# Fitting a nanobody to a Steinernema autophagy-related protein

The nanobody covered a patch of its target where an exposed strand ran beside a helix, with a loop at one end. The target was an autophagy-related protein from Steinernema, possibly just one domain of it.

Target sequence: MLGPYPKRAMYKKSFQESRNFADRRVQFQRVQQSNPDKVPVIIERYAGETALPEMDSCQFLVHADTTLSQLIYLVRVRLQLTPSQALMLYVNNAMVSSSTTIRRVQRDFANEDGFVYITYASQSAFG

Starting nanobody (VHH): DVQLQASGGGSVQAGGSLRLSCVASQNVLSFPSMGWYRQVPGSQRERVALIMGGISNAAGSVEGRFTISRDNAKNSIYLQMNNLKPEDSAVYYCRADRRRPYWGQGTQVTVSS

Here is the predicted structure of the unmutated complex.
Amino acid sequence: MLGPYPKRAMYKKSFQESRNFADRRVQFQRVQQSNPDKVPVIIERYAGETALPEMDSCQFLVHADTTLSQLIYLVRVRLQLTPSQALMLYVNNAMVSSSTTIRRVQRDFANEDGFVYITYASQSAFG
Amino acid sequence: DVQLQASGGGSVQAGGSLRLSCVASQNVLSFPSMGWYRQVPGSQRERVALIMGGISNAAGSVEGRFTISRDNAKNSIYLQMNNLKPEDSAVYYCRADRRRPYWGQGTQVTVSS
């Protein structure tokens, strides 16, 4: 696997698995303080995903007025997906209306550490 | 005609911080994406951070330590570099993309142990 976006990481730990709560909280506070008009978001590939590439980093700053539909578009561009490749975003493993802003997502769904956690997949991760 | 002027490099001890600035000769919002790249002699330039639309993201090698930002009033982007390590030593270039890429002249960052 020799690319900037490995297709699959069989044993890569998630952001939460690789960092304890106190470190995540401190990191969130520093980033949020320096970026008051942005929302710190963790965007990771669904663990069972086999078709979409993985990103080399998971920490994003998203302008607070960005809607989930806009975020889908920007993630598609970041992953260099073709129009035929499907992309779904899940906030805390659930679908949220695409018209919802990331500010509202932060208000309603942020983790106790402060980060918003988003998972991407090419098909429904929920049956 | 697009000109990018990068500044803010210098020498710093490991663990220290630097903030790079890149001033554009045109409105920074006119570029779909802008970013910071770095190069050590003998290597290709590598992307360090990217700002694109309403999102920004640092490369995995510097994730959690480097943050890109944009200030529309000052026509600038910045790279905040914290917890610097000797392997971060490089020439740092700002880049702006429109129909083609535009590059700044670079600014040297040297991190001593």

Numbering is sequential along each chain, rather than by an antibody scheme. The nanobody's CDR2 loop lay along the target strand, with backbone hydrogen bonds from binder G54 to target H63 and from binder S56 to target L61. Binder I55 rested against target F60, V62 and L74, and binder M52 against the helix residues L74 and V77.

All structures and outcomes here came from computation, and no affinity was measured. Each mutant was built from and compared with the incumbent, the best design so far. Every substitution was in the binder.

## 1. P32K and N57D

P32K with N57D was predicted to weaken binding greatly, and no reliable complex emerged. Binder N57 had touched target F60 and hydrogen-bonded to target S57, R78 and the Q59 backbone. Aspartate keeps that shape but cannot donate a side-chain hydrogen bond, which may have mattered. P32, in CDR1, had no consistent contact, though replacing a proline could have altered that loop.

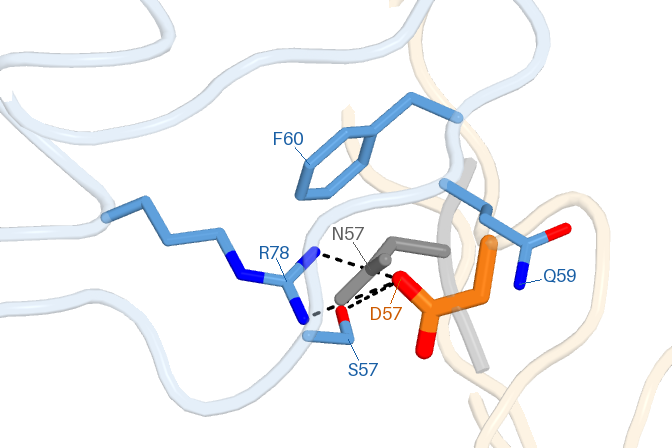
Binder N57D beside target S57, Q59, F60 and R78, with the old side chain gray, the new one orange and target residues blue. Throughout, dashed lines are the polar contacts of just the one model drawn; the text follows the consensus of the predictions, so the two can differ.

## 2. M52L and G54N

This mutant, carrying M52L and G54N, came out ahead in the prediction and became the incumbent. Binder N54 kept the backbone bond to target H63, while its new side chain lay against H63 and T66 and hydrogen-bonded to T66. Binder L52 touched target V77 and R78, where methionine had touched L74 and V77. The added contacts plausibly outweighed binder N57's lost bonds to target Q59 and R78, but neither substitution was tested alone.

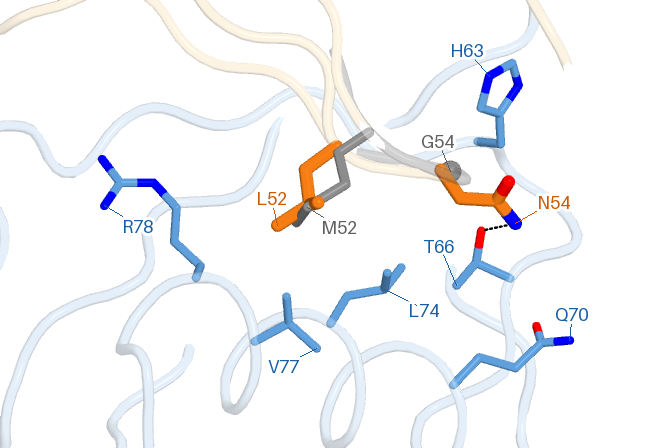
Binder G54N and M52L with target H63, T66, L74, V77 and R78.

## 3. N54S and S56Q

Combining N54S and S56Q put the mutant far behind in the prediction, with its placement uncertain. Serine may have been too short to reproduce binder N54's contacts with target H63 and T66. Binder S56 had bonded to target L61 through its backbone, which glutamine could also do in principle.

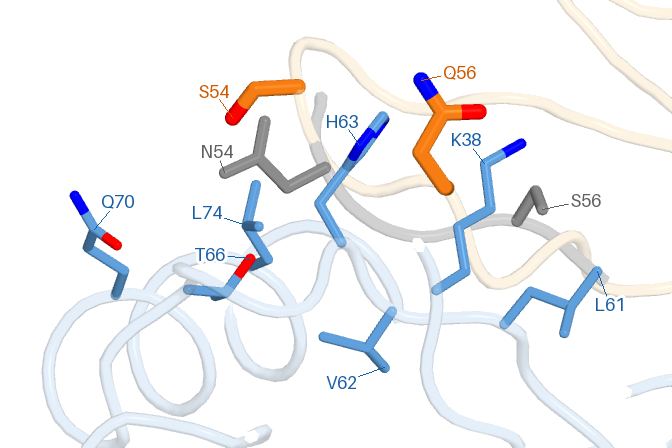
Binder N54S and S56Q, overlaid on the earlier pose, near target L61, H63 and T66.

## 4. S56R and N57S

S56R and N57S were predicted to weaken binding sharply, leaving no dependable pose. Arginine at binder position 56 would have brought positive charge near target K38, a possible repulsion. Shortening binder N57 also risked its contact with target F60 and its hydrogen bond to target S57.

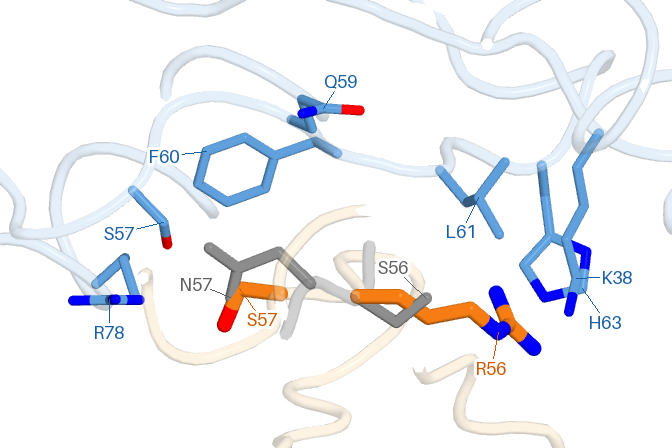
Binder S56R and N57S, overlaid on the earlier pose, near target K38, S57, F60 and L61.

## 5. S56W and N57Y

With S56W and N57Y, the mutant was predicted to strengthen binding, and it took over as incumbent. Binder W56 retained the backbone bond to target L61 and added packing against K38 and L61. Binder Y57 gave up the hydrogen bond to target S57 but lay against F60 and R78.

Aromatic rings can cover both hydrophobic side chains and the long stems of lysine and arginine, which probably suited this surface. The pair won despite losing a salt bridge that binder R47 had made with target D56 in the previous incumbent.

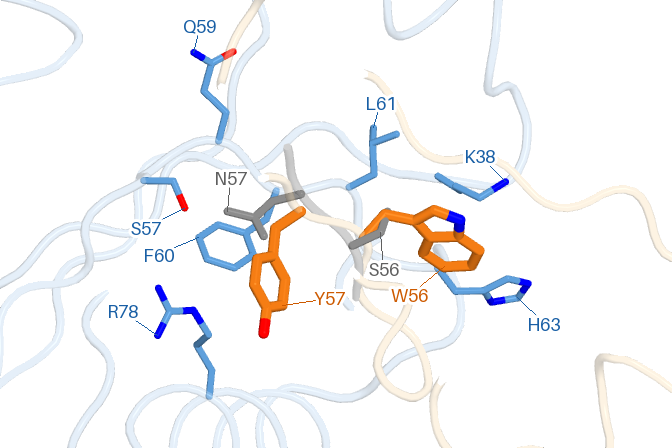
Binder S56W and N57Y with target K38, F60, L61 and R78.

## 6. L52M and Y57G

The prediction placed L52M with Y57G far behind and gave no trustworthy complex. Glycine removed the ring that had covered target F60 and R78 and made the backbone more flexible. That seemed the likelier cause, since methionine at binder position 52, by target V77, had been accommodated in the starting design.

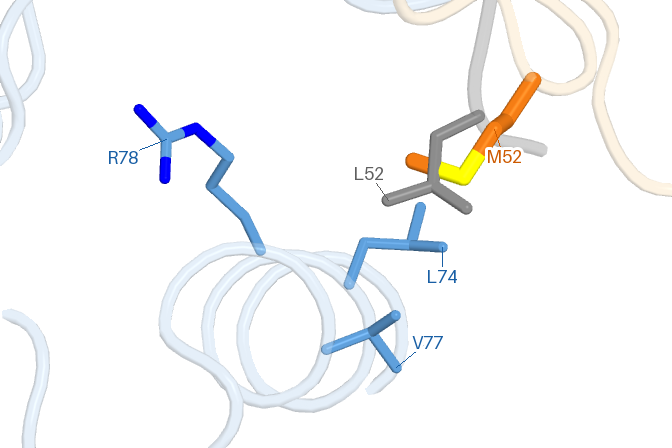
Binder L52M, overlaid on the earlier pose, beside target L74, V77 and R78.

## 7. Y57L and A59S

A large weakening of binding was predicted for Y57L with A59S, and the pose was unresolved. Leucine is hydrophobic but lacks the flat face that tyrosine had offered target F60 and R78. Binder A59 had only grazed target D56 and S57, so its contacts said little about the serine's effect.

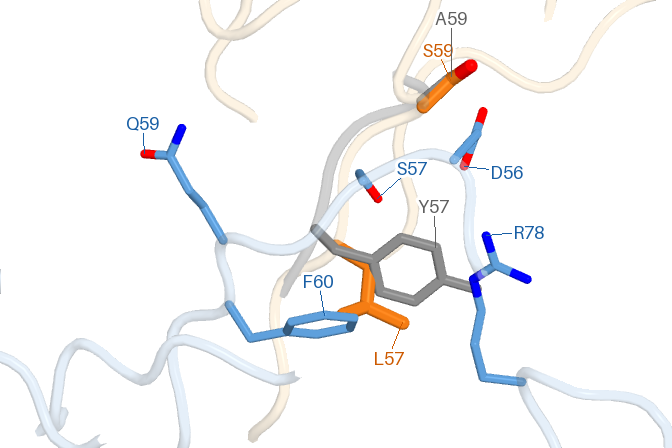
Binder Y57L and A59S, overlaid on the earlier pose, near target D56, S57, F60 and R78.

## 8. L52W and I55L

L52W together with I55L fell far behind in the prediction, without a convincing pose. Tryptophan may have been too bulky where binder L52 met target V77. Leucine matches isoleucine in size but branches farther from the backbone, so it may have fitted differently among target F60, V62 and L74.

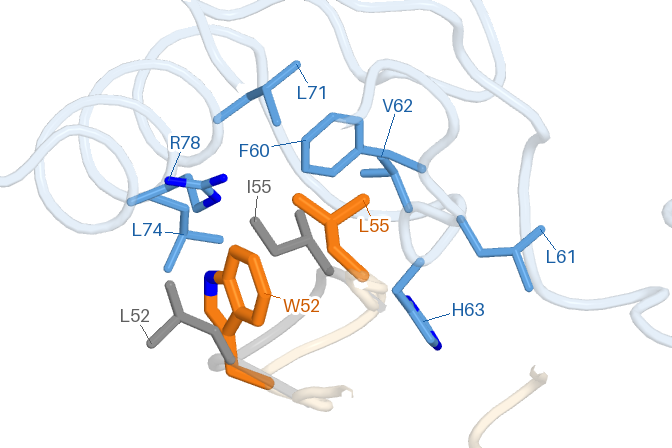
Binder L52W and I55L, overlaid on the earlier pose, near target F60, V62, L74 and R78.

## 9. W56M and Y57M

Introducing W56M and Y57M was predicted to weaken binding severely, and the nanobody could not be placed reliably. Flexible chains replaced both rings, one formerly against target K38 and L61, the other against F60 and R78. Hydrophobicity alone was apparently not enough for this pair of positions.

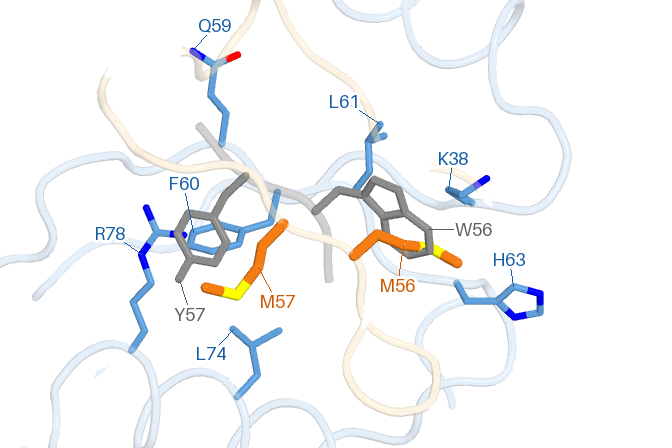
Binder W56M and Y57M with target K38, F60, L61 and R78.

## 10. L52I and G53S

The L52I and G53S mutant finished far behind in the prediction, with an uncertain pose. Isoleucine shifted the branch point of the side chain touching target V77. Binder G53 had only brushed target L74, but glycine permits backbone angles that other residues resist, so serine may have strained the loop.

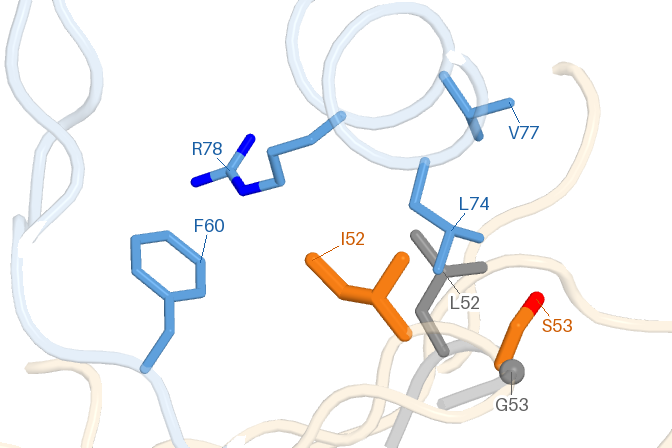
Binder L52I and G53S with target F60, L74, V77 and R78.

## 11. G53S and I55F

G53S paired with I55F was predicted to weaken binding greatly and yielded no credible complex. Phenylalanine may have overfilled the space that binder I55 occupied among target F60, V62 and L74. G53S had now appeared in two losing mutants, which raised suspicion without isolating its effect.

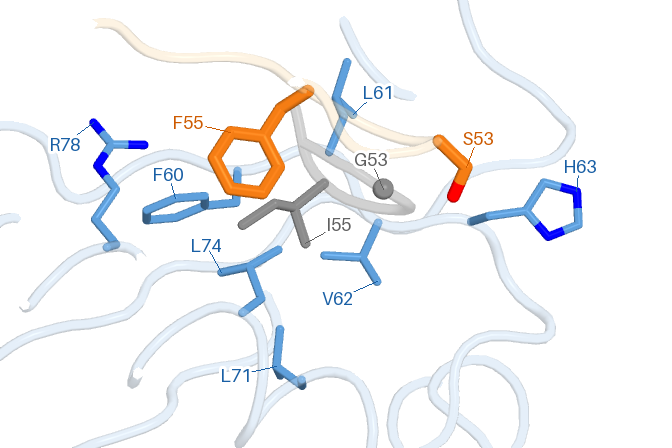
Binder G53S and I55F with target F60, V62 and L74.

## 12. N54G and W56S

Restoring two starting residues through N54G and W56S left the mutant far behind in the prediction, with no settled pose. Backbone bonding remained chemically possible, but the side chains that had reached target H63, T66, K38 and L61 were gone. Because the starting design had docked with both small residues, their effect seemed to depend on the rest of the loop.

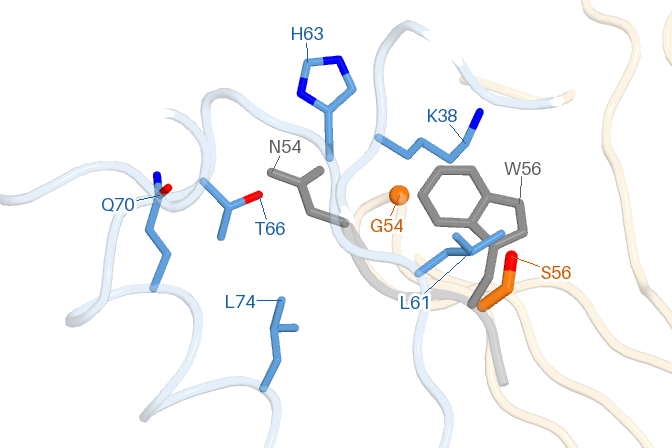
Binder N54G and W56S, overlaid on the earlier pose, near target K38, L61, H63 and T66.

## 13. N54K and Y57I

For N54K with Y57I, predicted binding was much weaker and the pose unreliable. A long, charged lysine was unlikely to copy asparagine's short hydrogen bond to target T66. Isoleucine, like leucine and methionine before it, offered no ring to target F60 and R78.

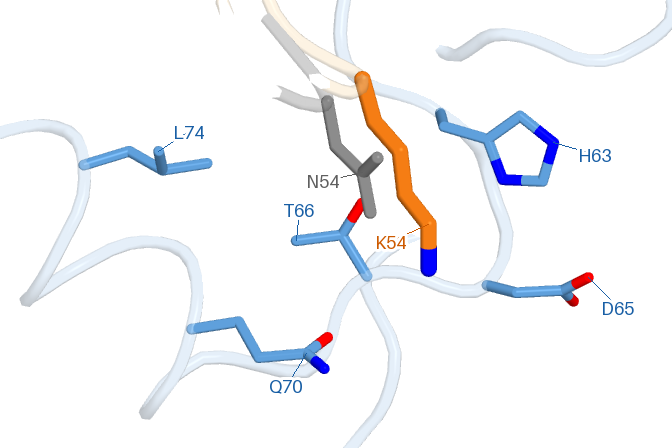
Binder N54K, overlaid on the earlier pose, near target H63, D65 and T66.

## 14. Y57R and A58T

Y57R and A58T came out far behind in the prediction, and no clear binding mode emerged. The new arginine would have faced target R78, possibly exchanging ring packing for charge repulsion. Binder A58 had bonded to target S57 through its backbone, an arrangement that branched threonine might have disturbed.

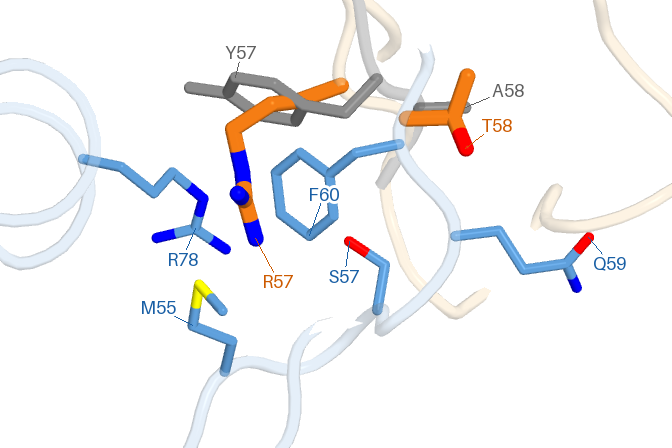
Binder Y57R and A58T, overlaid on the earlier pose, near target S57, F60 and R78.

## 15. N54L and A59N

The pair N54L and A59N was predicted to weaken binding substantially, with no dependable placement. Leucine is close to asparagine in size, but its side chain cannot hydrogen-bond to target T66. Asparagine at binder position 59 also added bulk near target D56 and S57, so the cause remained ambiguous.

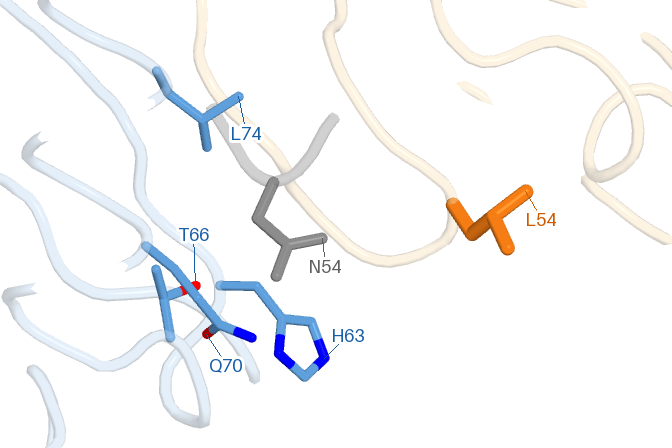
Binder N54L, overlaid on the earlier pose, near target H63, T66 and Q70.

## 16. W56Y and Y57F

W56Y with Y57F came out ahead in the prediction and became the new incumbent. Binder Y56 still lay against target K38 and L61 and kept the backbone bond to L61, while binder F57 still covered target F60 and R78. Neither tryptophan's second ring nor the hydroxyl at position 57 appeared necessary. The unchanged partners did not explain the gain.

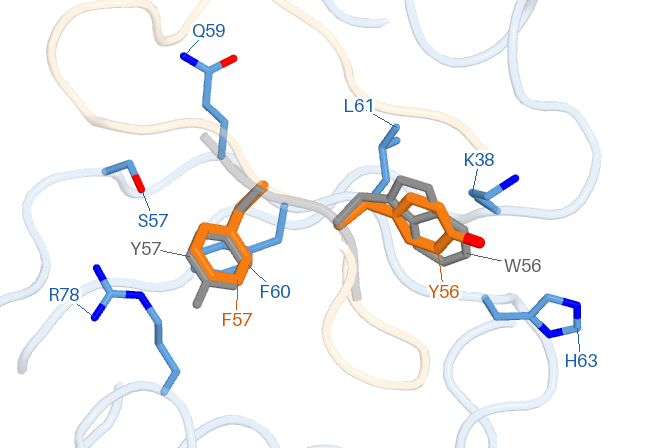
Binder W56Y and Y57F with target K38, F60, L61 and R78.

## 17. G53A and Y56A

Substituting G53A and Y56A was predicted to weaken binding sharply, and the complex became uncertain. Alanine at binder position 56 removed the ring from target K38 and L61. At position 53, near target L74, even a methyl group might have crowded the loop.

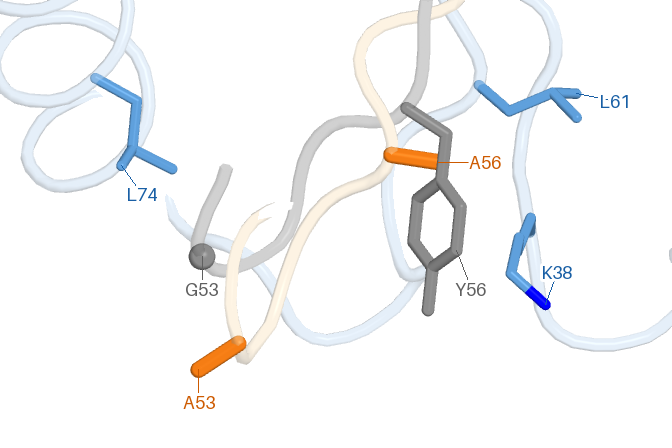
Binder G53A and Y56A, overlaid on the earlier pose, near target K38, L61 and L74.

## 18. L52M and I55V

L52M with I55V landed far behind in the prediction, lacking a reliable pose. Valine is one carbon smaller than isoleucine and may have left a gap among target F60, V62 and L74. Methionine also replaced the leucine against target V77 and R78, so the loss could not be assigned to valine alone.

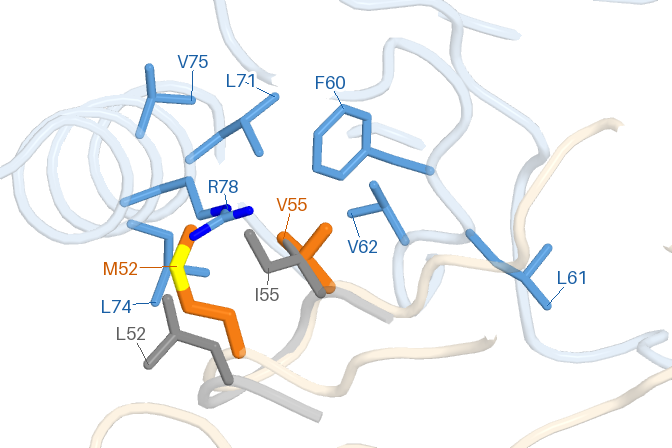
Binder L52M and I55V with target F60, V62, L74, V77 and R78.

## The resulting design

Mutant 16 was the best overall, far ahead of the start in the prediction and with a confidently modelled interface. It differed from the start by M52L, G54N, S56Y and N57F, all in CDR2.

Final sequence: DVQLQASGGGSVQAGGSLRLSCVASQNVLSFPSMGWYRQVPGSQRERVALILGNIYFAAGSVEGRFTISRDNAKNSIYLQMNNLKPEDSAVYYCRADRRRPYWGQGTQVTVSS

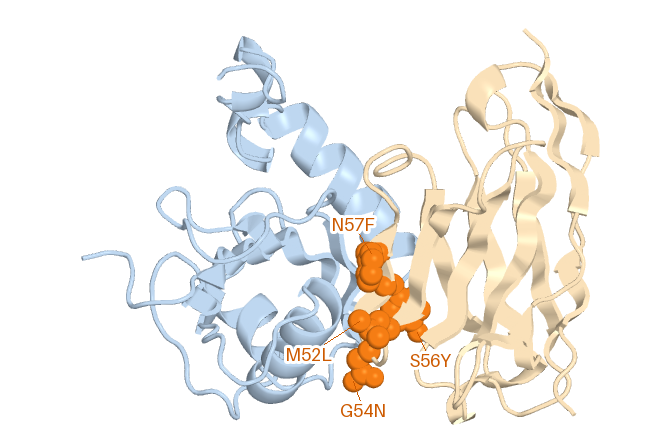
The whole final complex, with the target pale blue, the binder pale orange and side chains that differ from the start as orange spheres.

## What this target wants from a binder

The predictions favored a CDR2 whose backbone paired with target L61 and H63, with isoleucine at binder position 55 against target F60, V62 and L74. They favored aromatic rings next to it: tyrosine at 56 over target K38 and L61, and phenylalanine at 57 over target F60 and R78. Asparagine at 54 supplied a short polar link to target T66, and leucine at 52 met the target helix at V77 and R78.

Binder A58, G60 and E63 held the target's D56 to Q59 stretch through hydrogen bonds. Of these, only A58 was varied. Binder R47 remained close to the like charge of target R78 and was also untested.

The predictions argued against replacing binder G53 or I55, removing the rings at 56 and 57, or putting arginine there, near target K38 and R78. Since every mutant carried two substitutions, these preferences describe combinations more securely than single residues.